The binder covers a mostly helical face of a PCI domain-containing protein, where a polar stretch lies between a tyrosine-bearing patch and a leucine-bearing one. It is a 78-residue minibinder that lays three strands against this surface.

Target sequence: MDISEFNEHLIAIRELMIQEKYSDALVTIDMLKELDKKGDNDFSYNLMHQLYQLDSNCRSAFHQQIILKIINDKFDKKQSINFTELSQILRENDKLKIDDEVLKKEVELLILRNLLKCKIEGNQIIFLT

Starting binder: GRKRVKLKAVFVLFGYVSDDGKFAEFHVVFVVIVVDEDGNETRKAVHFNIVFPVDQEEQLPKEVKQFVELVIKSFANQ

This is the structural model for those sequences.
């Protein structure tokens, strides 16, 4: 894969992210990361930096989108949930395994963004209604 | 634009190093207050991750300032 081809993929990833099609963008991101690992391609440091920038933002947006959907769909009218419950649902319903520390940070980001009205106390998410 | 934008806070949640160990990432939330022409204030927050090469972490404060300016400009033009 040459530099022009790589840049076309970056453009496609950005377009998918604008459309909030994060899972589709992640497929391309993961493919490019795999190509770099194989070492058959001489991707510049600047190209890989751009890819990791997109990877980080796309993965966070994807996680936050799914977490919000689960909380709104499955925990409506609950006073609290714990991170163990949330982690289990992510694995079972969306086949998504998120490290516990990452999951906690994604919930914290949603609270800071005012998209989730709750507070974190230890291993629990307490809803503020 | 007609709207005034005030930066209220910047939260930096330091993340971790990438899978290959070459990049560090920071999770950033910008909180702004957008004031419309009637004087009504709306709190807006945006999350953006900033990824830097591990050997260039000293550039982070400059990059955060640049993103803050872009966020303010974006909301002022809404």
């Amino acid at each position: 894969m040459d530099i022009s081809e790589f840049n076309e993929h970056l453009i496609a990833i950005r377009e998918l992210m604008i459309q909030e099609k994060y899972s589709d963008a992640l497929v391309t991101i993961d493919m490019l990361k795999e190509l770099d690992k194989k070492g058959d391609n001489d991707f510049s440091y600047n190209l890989m930096h751009q890819l990791y920038q997109l990877d980080s933002n796309c993965r966070s947006a994807f996680h936050q989108q799914i977490i919000l959907k689960i909380i709104n769909d499955k925990f409506d009218k609950k006073q609290s949930i714990n991170f163990t419950e949330l982690s289990q649902i992510l694995r079972e319903n969306d086949k998504l395994k998120i490290d516990d520390e990452v999951l906690k940070k994604e919930v914290e980001l949603l609270i800071l963004r005012n998209l989730l009205k709750c507070k974190i106390e230890g291993n629990q998410i307490i809803f503020l209604t | 634009g007609r709207k005034r934008v005030k930066l209220k806070a910047v939260f930096v949640l330091f993340g971790y190093v990438s899978d290959d160990g070459k990049f560090a990432e920071f999770h950033v939330v910008f909180v702004v207050i957008v004031v419309d022409e009637d004087g009504n204030e709306t709190r807006k927050a945006v999350h953006f991750n900033i990824v830097f090469p591990v050997d260039q972490e000293e550039q982070l404060p400059k990059e955060v300032k640049q993103f803050v300016e872009l966020v303010i400009k974006s909301f002022a033009n809404q």

Every structure and effect here is computed, and none has been confirmed by experiment. Mutations are always in the binder, and each mutant is compared with the baseline, the best design so far.

The first mutant has leucine in place of Asn49 and lysine in place of Val51. The takeaway is that predicted binding deteriorates sharply. In the baseline, these third-strand residues form backbone hydrogen bonds to target His49, Gln53 and Asn57, and Asn49 also bonds to target Ser56 and Ser60. The mutant cannot be placed reliably, so its contacts are unknown.

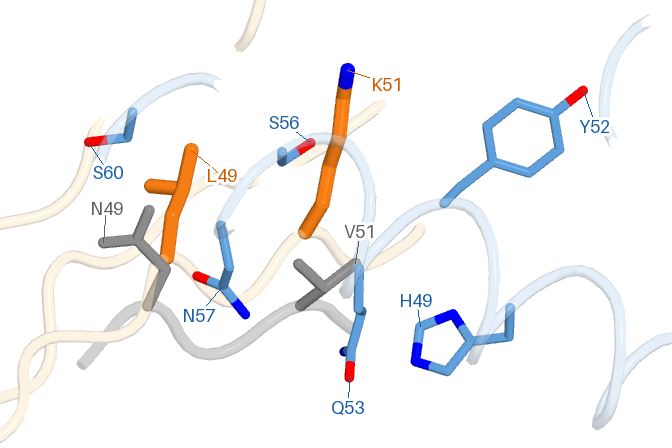
Leucine at 49 and lysine at 51 near target Gln53 and Ser56, with old side chains gray, new ones orange and target residues blue. Here and below, any dashes link polar atoms that lie close in one sampled model; the description keeps to bonds found in a majority of the models.

With aspartate in place of Asn49, modelled binding is inferior to the baseline's. No dependable pose emerges. Aspartate keeps the shape but adds a charge and loses the amide hydrogen-bond donor, which target Ser56 may need.

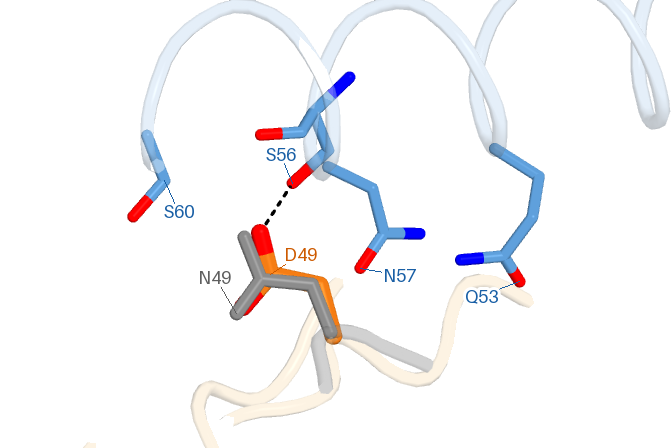
Aspartate in place of Asn49, beside target Ser56, Asn57 and Ser60.

Glutamine in place of His47 gives an interface predicted to be better. Both third-strand side chains hydrogen-bond to target Gln64 and rest against target Leu109 and Arg113. Flexible glutamine may let the sheet settle, since binder Val29 now reaches target Arg113 and binder Asn49 presses against target Asn57. Gln47 joins the baseline.

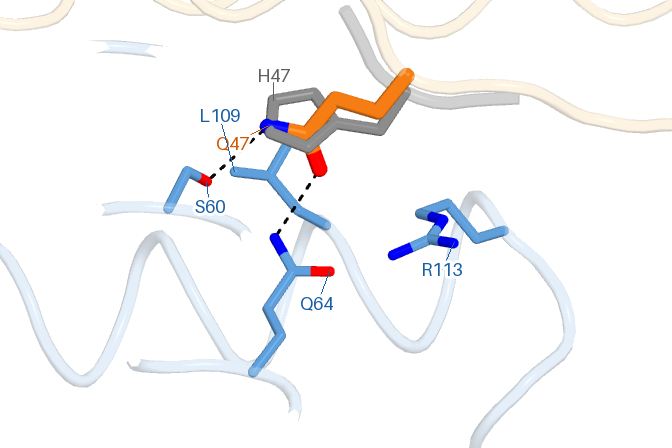
Glutamine in place of His47, with target Gln64, Leu109 and Arg113.

With phenylalanine in place of His27 and serine in place of Phe48, predicted engagement wanes greatly. On the second strand, Phe27 keeps the contact with target Leu109 and adds target Lys105, while position 48 only grazes the target before and after. These contacts do not explain the loss.

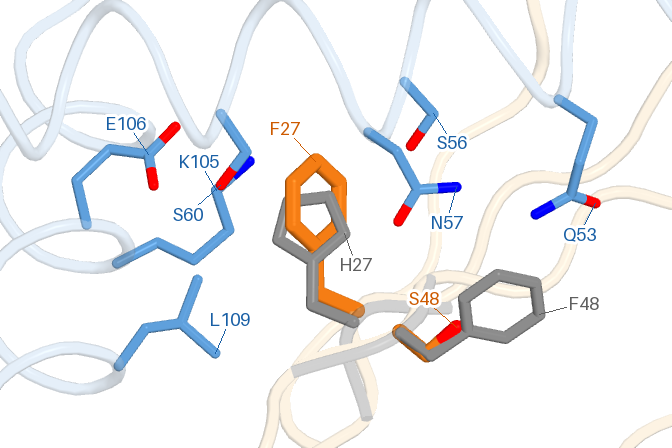
Phenylalanine at 27 and serine at 48, with target Asn57, Lys105 and Leu109.

With threonine in place of Asn49 and isoleucine in place of Pro53, computed binding comes out much weaker. The pose is uncertain. Shorter, branched threonine may miss asparagine's hydrogen bonds, but the proline that lies against target Tyr45 is gone too.

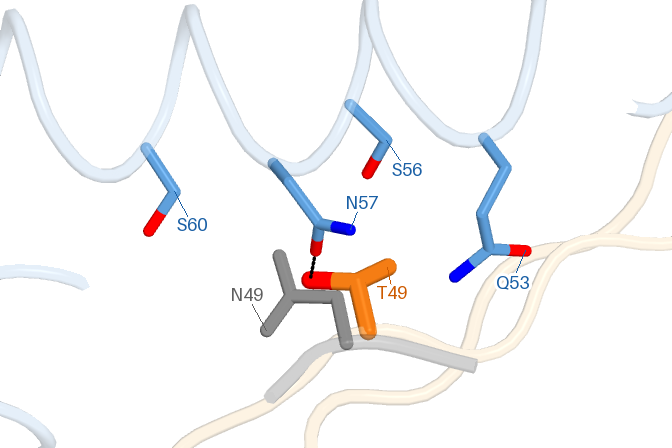
Threonine in place of Asn49, near target Gln53, Ser56 and Asn57.

Next come glutamate in place of Asp19 and glutamate in place of Gln47; the predicted verdict is strongly detrimental. In the baseline, loop residue Asp19 forms a salt bridge with target Lys33. The mutant has no trustworthy placement, though a charge at 47, against target Leu109, could be costly to bury.

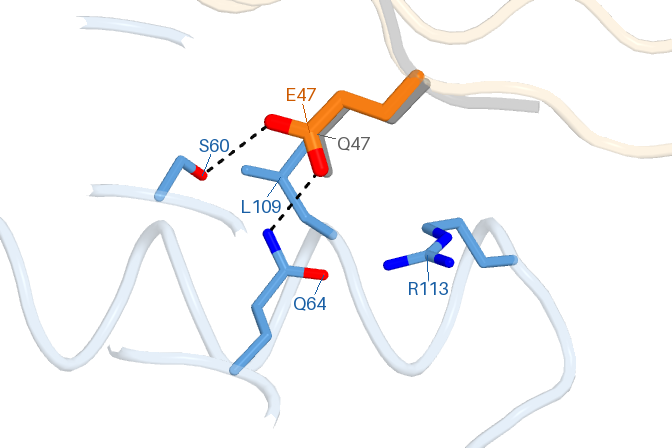
Glutamate in place of Gln47, with target Gln64, Leu109 and Arg113.

For asparagine in place of Arg43 and histidine in place of Gln47, the takeaway is that modelled binding deteriorates. Position 43 loses its faint touch on target Leu112 and Asn114, and binder Asp20 leaves target Tyr52. The packing that arrived with Gln47 also disappears, which suggests the return to histidine contributes.

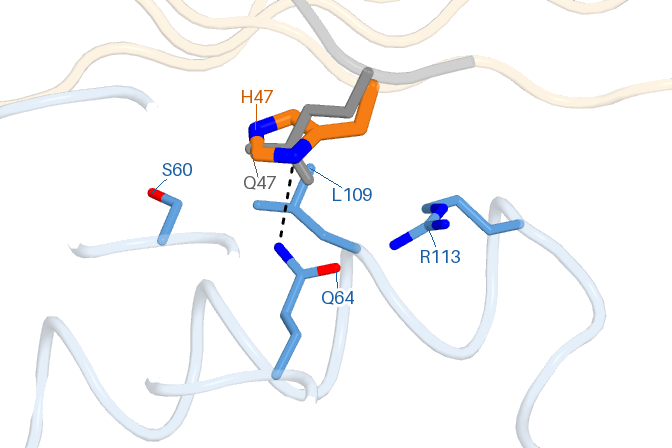
Histidine in place of Gln47, with target Gln64, Leu109 and Arg113.

Set against the baseline, a mutant with glutamate in place of Phe14 and valine in place of Phe30 has superior predicted binding. Position 14, on the first strand, keeps its backbone hydrogen bond to target Lys105, and position 30 has no lasting contact either way. Binder Tyr16 gains a hydrogen bond to the backbone of target Val102, so the benefit may be indirect. Both mutations are carried forward.

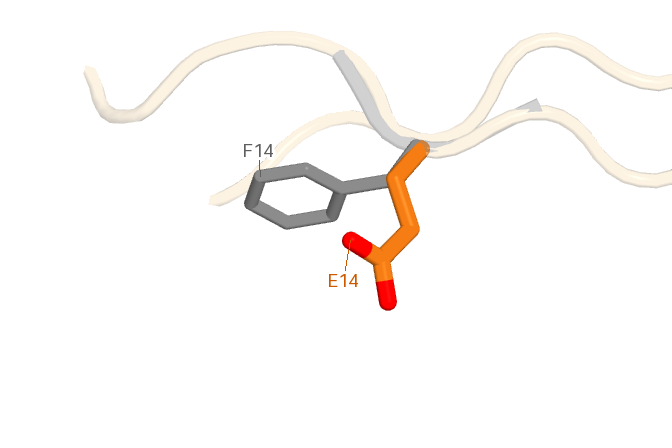
Glutamate in place of Phe14, with no target residue near enough to draw.

Glutamate in place of Tyr16 and aspartate in place of Ser18 give an interface expected to roughly equal the baseline's. Glu16 gives up target Val102 and sits near the like charge of target Asp99, while loop position 18 stays against target Tyr52. The tyrosine's contacts appear dispensable. The baseline stands.

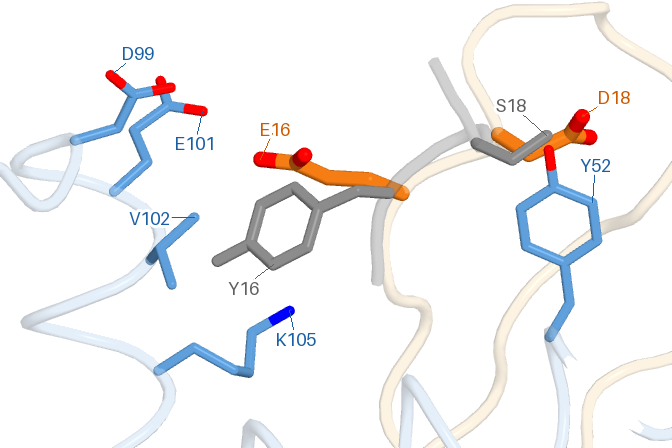
Glutamate at 16 and aspartate at 18, with target Tyr52, Asp99 and Val102.

With tryptophan in place of Asp20 and isoleucine in place of Arg43, modelled engagement persists about unchanged. A like-charge pairing with target Asp36 goes, but so do a contact with target Tyr52 and hydrogen bonds to the target backbone at Leu112 and, from binder Tyr16, Val102. These effects may cancel or simply be small. Neither mutation is kept.

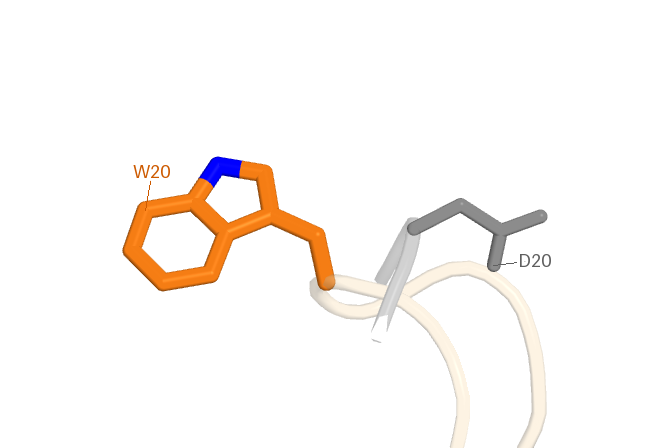
Tryptophan in place of Asp20, with the old binder laid onto the new pose and no target residue in range.

With glutamine in place of Val51, predicted binding comes out far weaker. The backbone bonds to target His49 and Gln53 survive, as does packing against target Tyr52 and Gln53, and target Ser56 is newly touched. Lost contacts therefore cannot explain it; the site probably prefers a compact, nonpolar side chain.

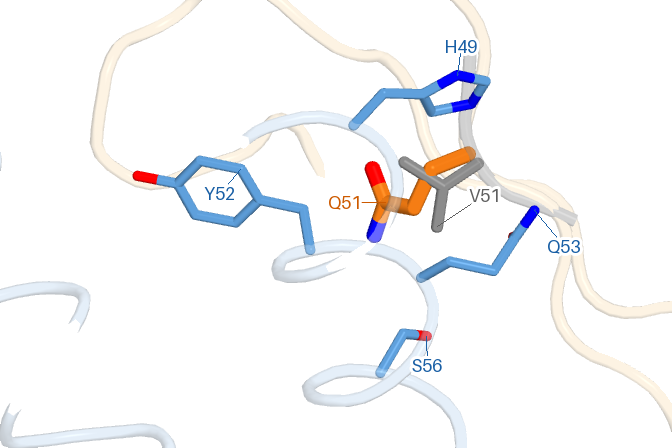
Glutamine in place of Val51, with target His49, Tyr52, Gln53 and Ser56.

For methionine in place of Ala45 and phenylalanine in place of Val51, the computed verdict is severely detrimental. The small originals fit against the target, Ala45 at its Arg113 and Val51 at its Tyr52 and Gln53. Added bulk may crowd the third strand, but there is no reliable pose to check.

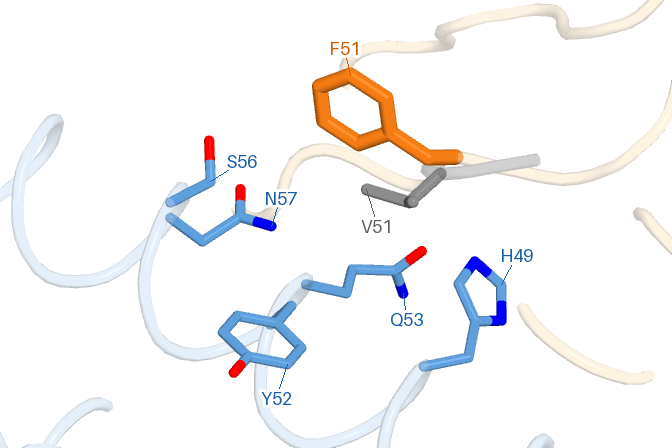
Phenylalanine in place of Val51, near target His49, Tyr52 and Gln53.

The takeaway for leucine in place of Asn49 and histidine in place of Val51 is that predicted binding falls steeply. The complex is poorly defined. Leucine's side chain cannot hydrogen-bond to target Ser56, and histidine is larger and more polar than valine, so either could be responsible.

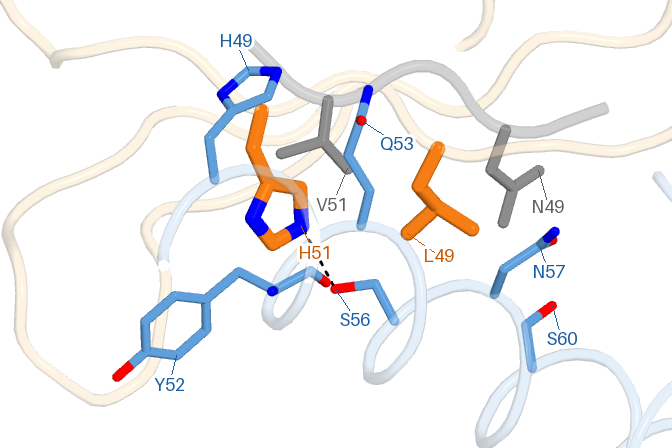
Leucine at 49 and histidine at 51, with target Tyr52, Gln53 and Ser56.

A mutant with glutamine in place of Val31 and lysine in place of Arg43 is superior to the baseline in modelled binding. Val31, on the second strand, only brushes target Leu112, whereas the longer Gln31 hydrogen-bonds to its backbone. Lys43 drops arginine's bond to that same residue, so the bond effectively changes strands. Binder Tyr16 loses its hydrogen bond and binder Glu25 its packing against target Ser56. Both mutations enter the baseline, their shares unresolved.

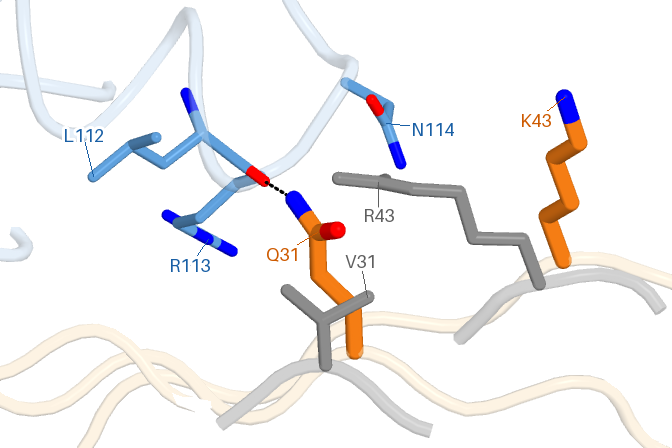
Glutamine at 31 and lysine at 43, with target Leu112, Arg113 and Asn114.

Tyrosine in place of Phe11 gives an interface predicted to be about level with the baseline's. Either ring covers target Leu112 from the first strand, and the hydroxyl seems to add nothing. Phe11 stays.

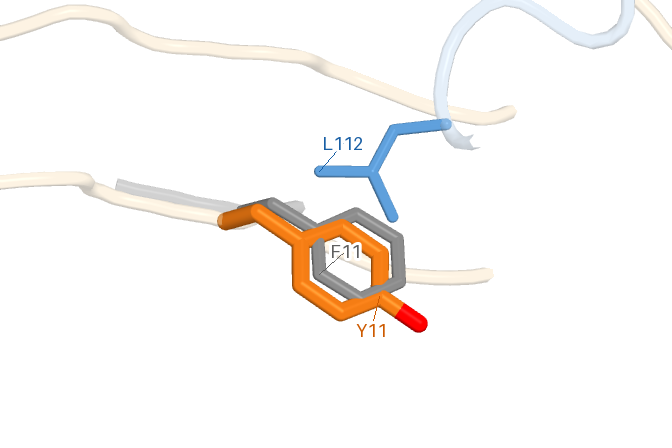
Tyrosine in place of Phe11, beside target Leu112.

With tryptophan in place of Val29 and leucine in place of Asn49, computed engagement wanes drastically. No credible pose is found. Tryptophan may overfill valine's space against target Leu112 and Arg113, while leucine again removes the amide at 49.

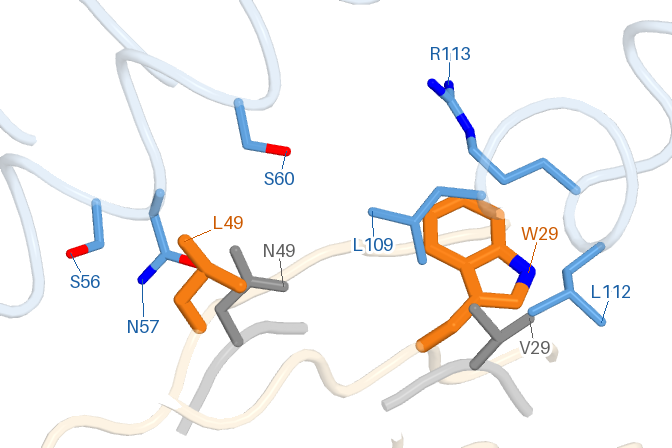
Leucine at 49 and tryptophan at 29, with target Ser56, Asn57, Leu112 and Arg113.

With glutamate in place of Phe11 and tyrosine in place of Asn49, predicted binding comes out much weaker. The mutant's contacts cannot be assigned. A carboxylate is plausibly a poor partner for target Leu112, and tyrosine may be too large for asparagine's polar niche.

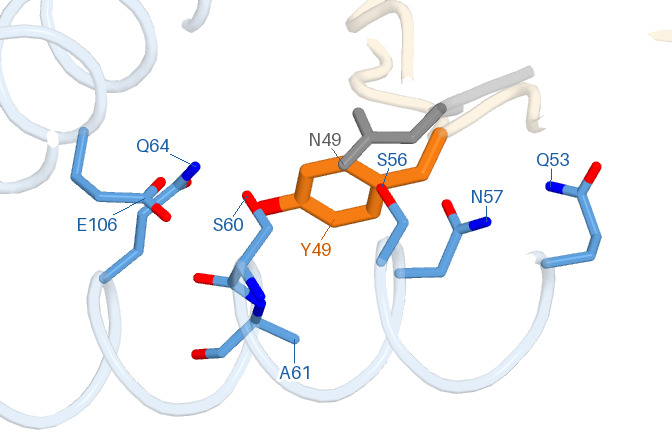
Tyrosine in place of Asn49, laid onto the earlier design's pose, near target Ser56, Asn57 and Ser60.

For arginine in place of Tyr16 and aspartate in place of Phe48, the modelled verdict is inconsequential. Packing against target Val102 and Asn57 gives way to a salt bridge with target Asp99 and a hydrogen bond to target Asn57, and binder Glu25 again lies against target Ser56. The new polar bonds may only repay the cost of shedding water. The baseline is retained.

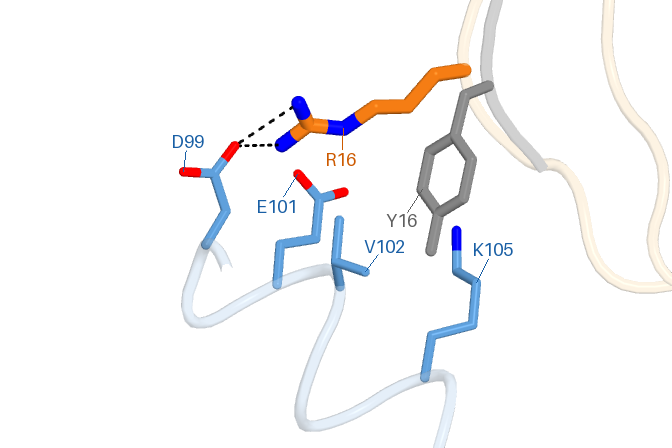
Arginine in place of Tyr16, with target Asp99, Glu101 and Val102.

With arginine in place of Tyr16 and isoleucine in place of Val17, the takeaway is that predicted binding holds steady. Here Arg16 merely skims target Asp99 and Val102, loop position 17 still has no stable contact, and binder Glu25 regains its packing. Neither mutation is adopted.

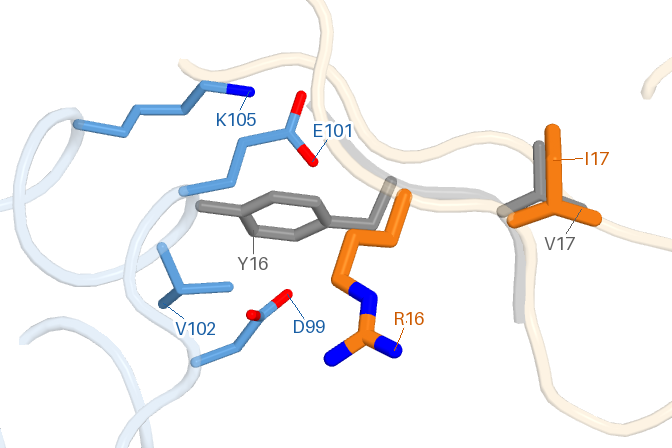
Arginine at 16 and isoleucine at 17, with target Asp99 and Val102.

The best design overall carries Glu14, Val30, Gln31, Lys43 and Gln47. It is predicted to bind far better than the start, with a confidently modelled interface.

Final binder: GRKRVKLKAVFVLEGYVSDDGKFAEFHVVVQVIVVDEDGNETKKAVQFNIVFPVDQEEQLPKEVKQFVELVIKSFANQ

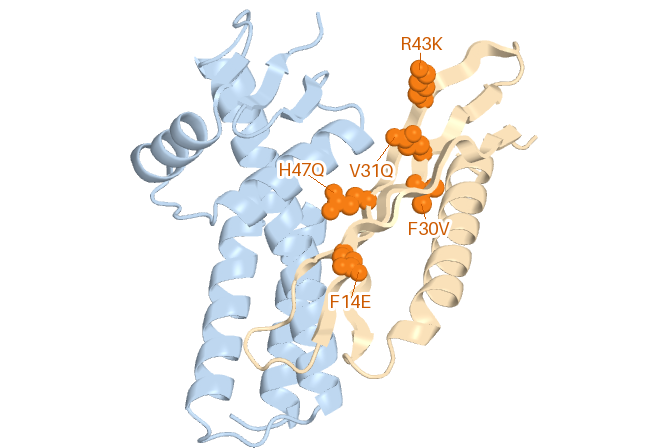
The final complex, with the target pale blue, the binder pale orange and side chains that differ from the start as orange spheres.

The predictions favor a third strand whose backbone hydrogen-bonds to target His49, Gln53 and Asn57. On it they prefer asparagine at 49, bonding to target Ser56, compact valine at 51, and glutamine over histidine at 47, reaching target Ser60 and Gln64. On one flank, binder Phe11, Leu13 and Val29 give nonpolar cover to the patch around target Leu109 and Leu112, with tyrosine equally acceptable at 11 and Gln31 favored together with Lys43. On the other, binder Phe23 spans target Tyr45, Met48, His49 and Tyr52, though no mutant tests it.

Binder positions 16, 17, 18 and 20 appear tolerant, and an added salt bridge need not help. The predictions argue against aspartate at 49 and glutamine at 51 directly. From paired mutations, and so less certainly, they also disfavor the other replacements tried at those two sites, bulk at 29 or 45, negative charge at 11 or 47, and Phe27 combined with Ser48.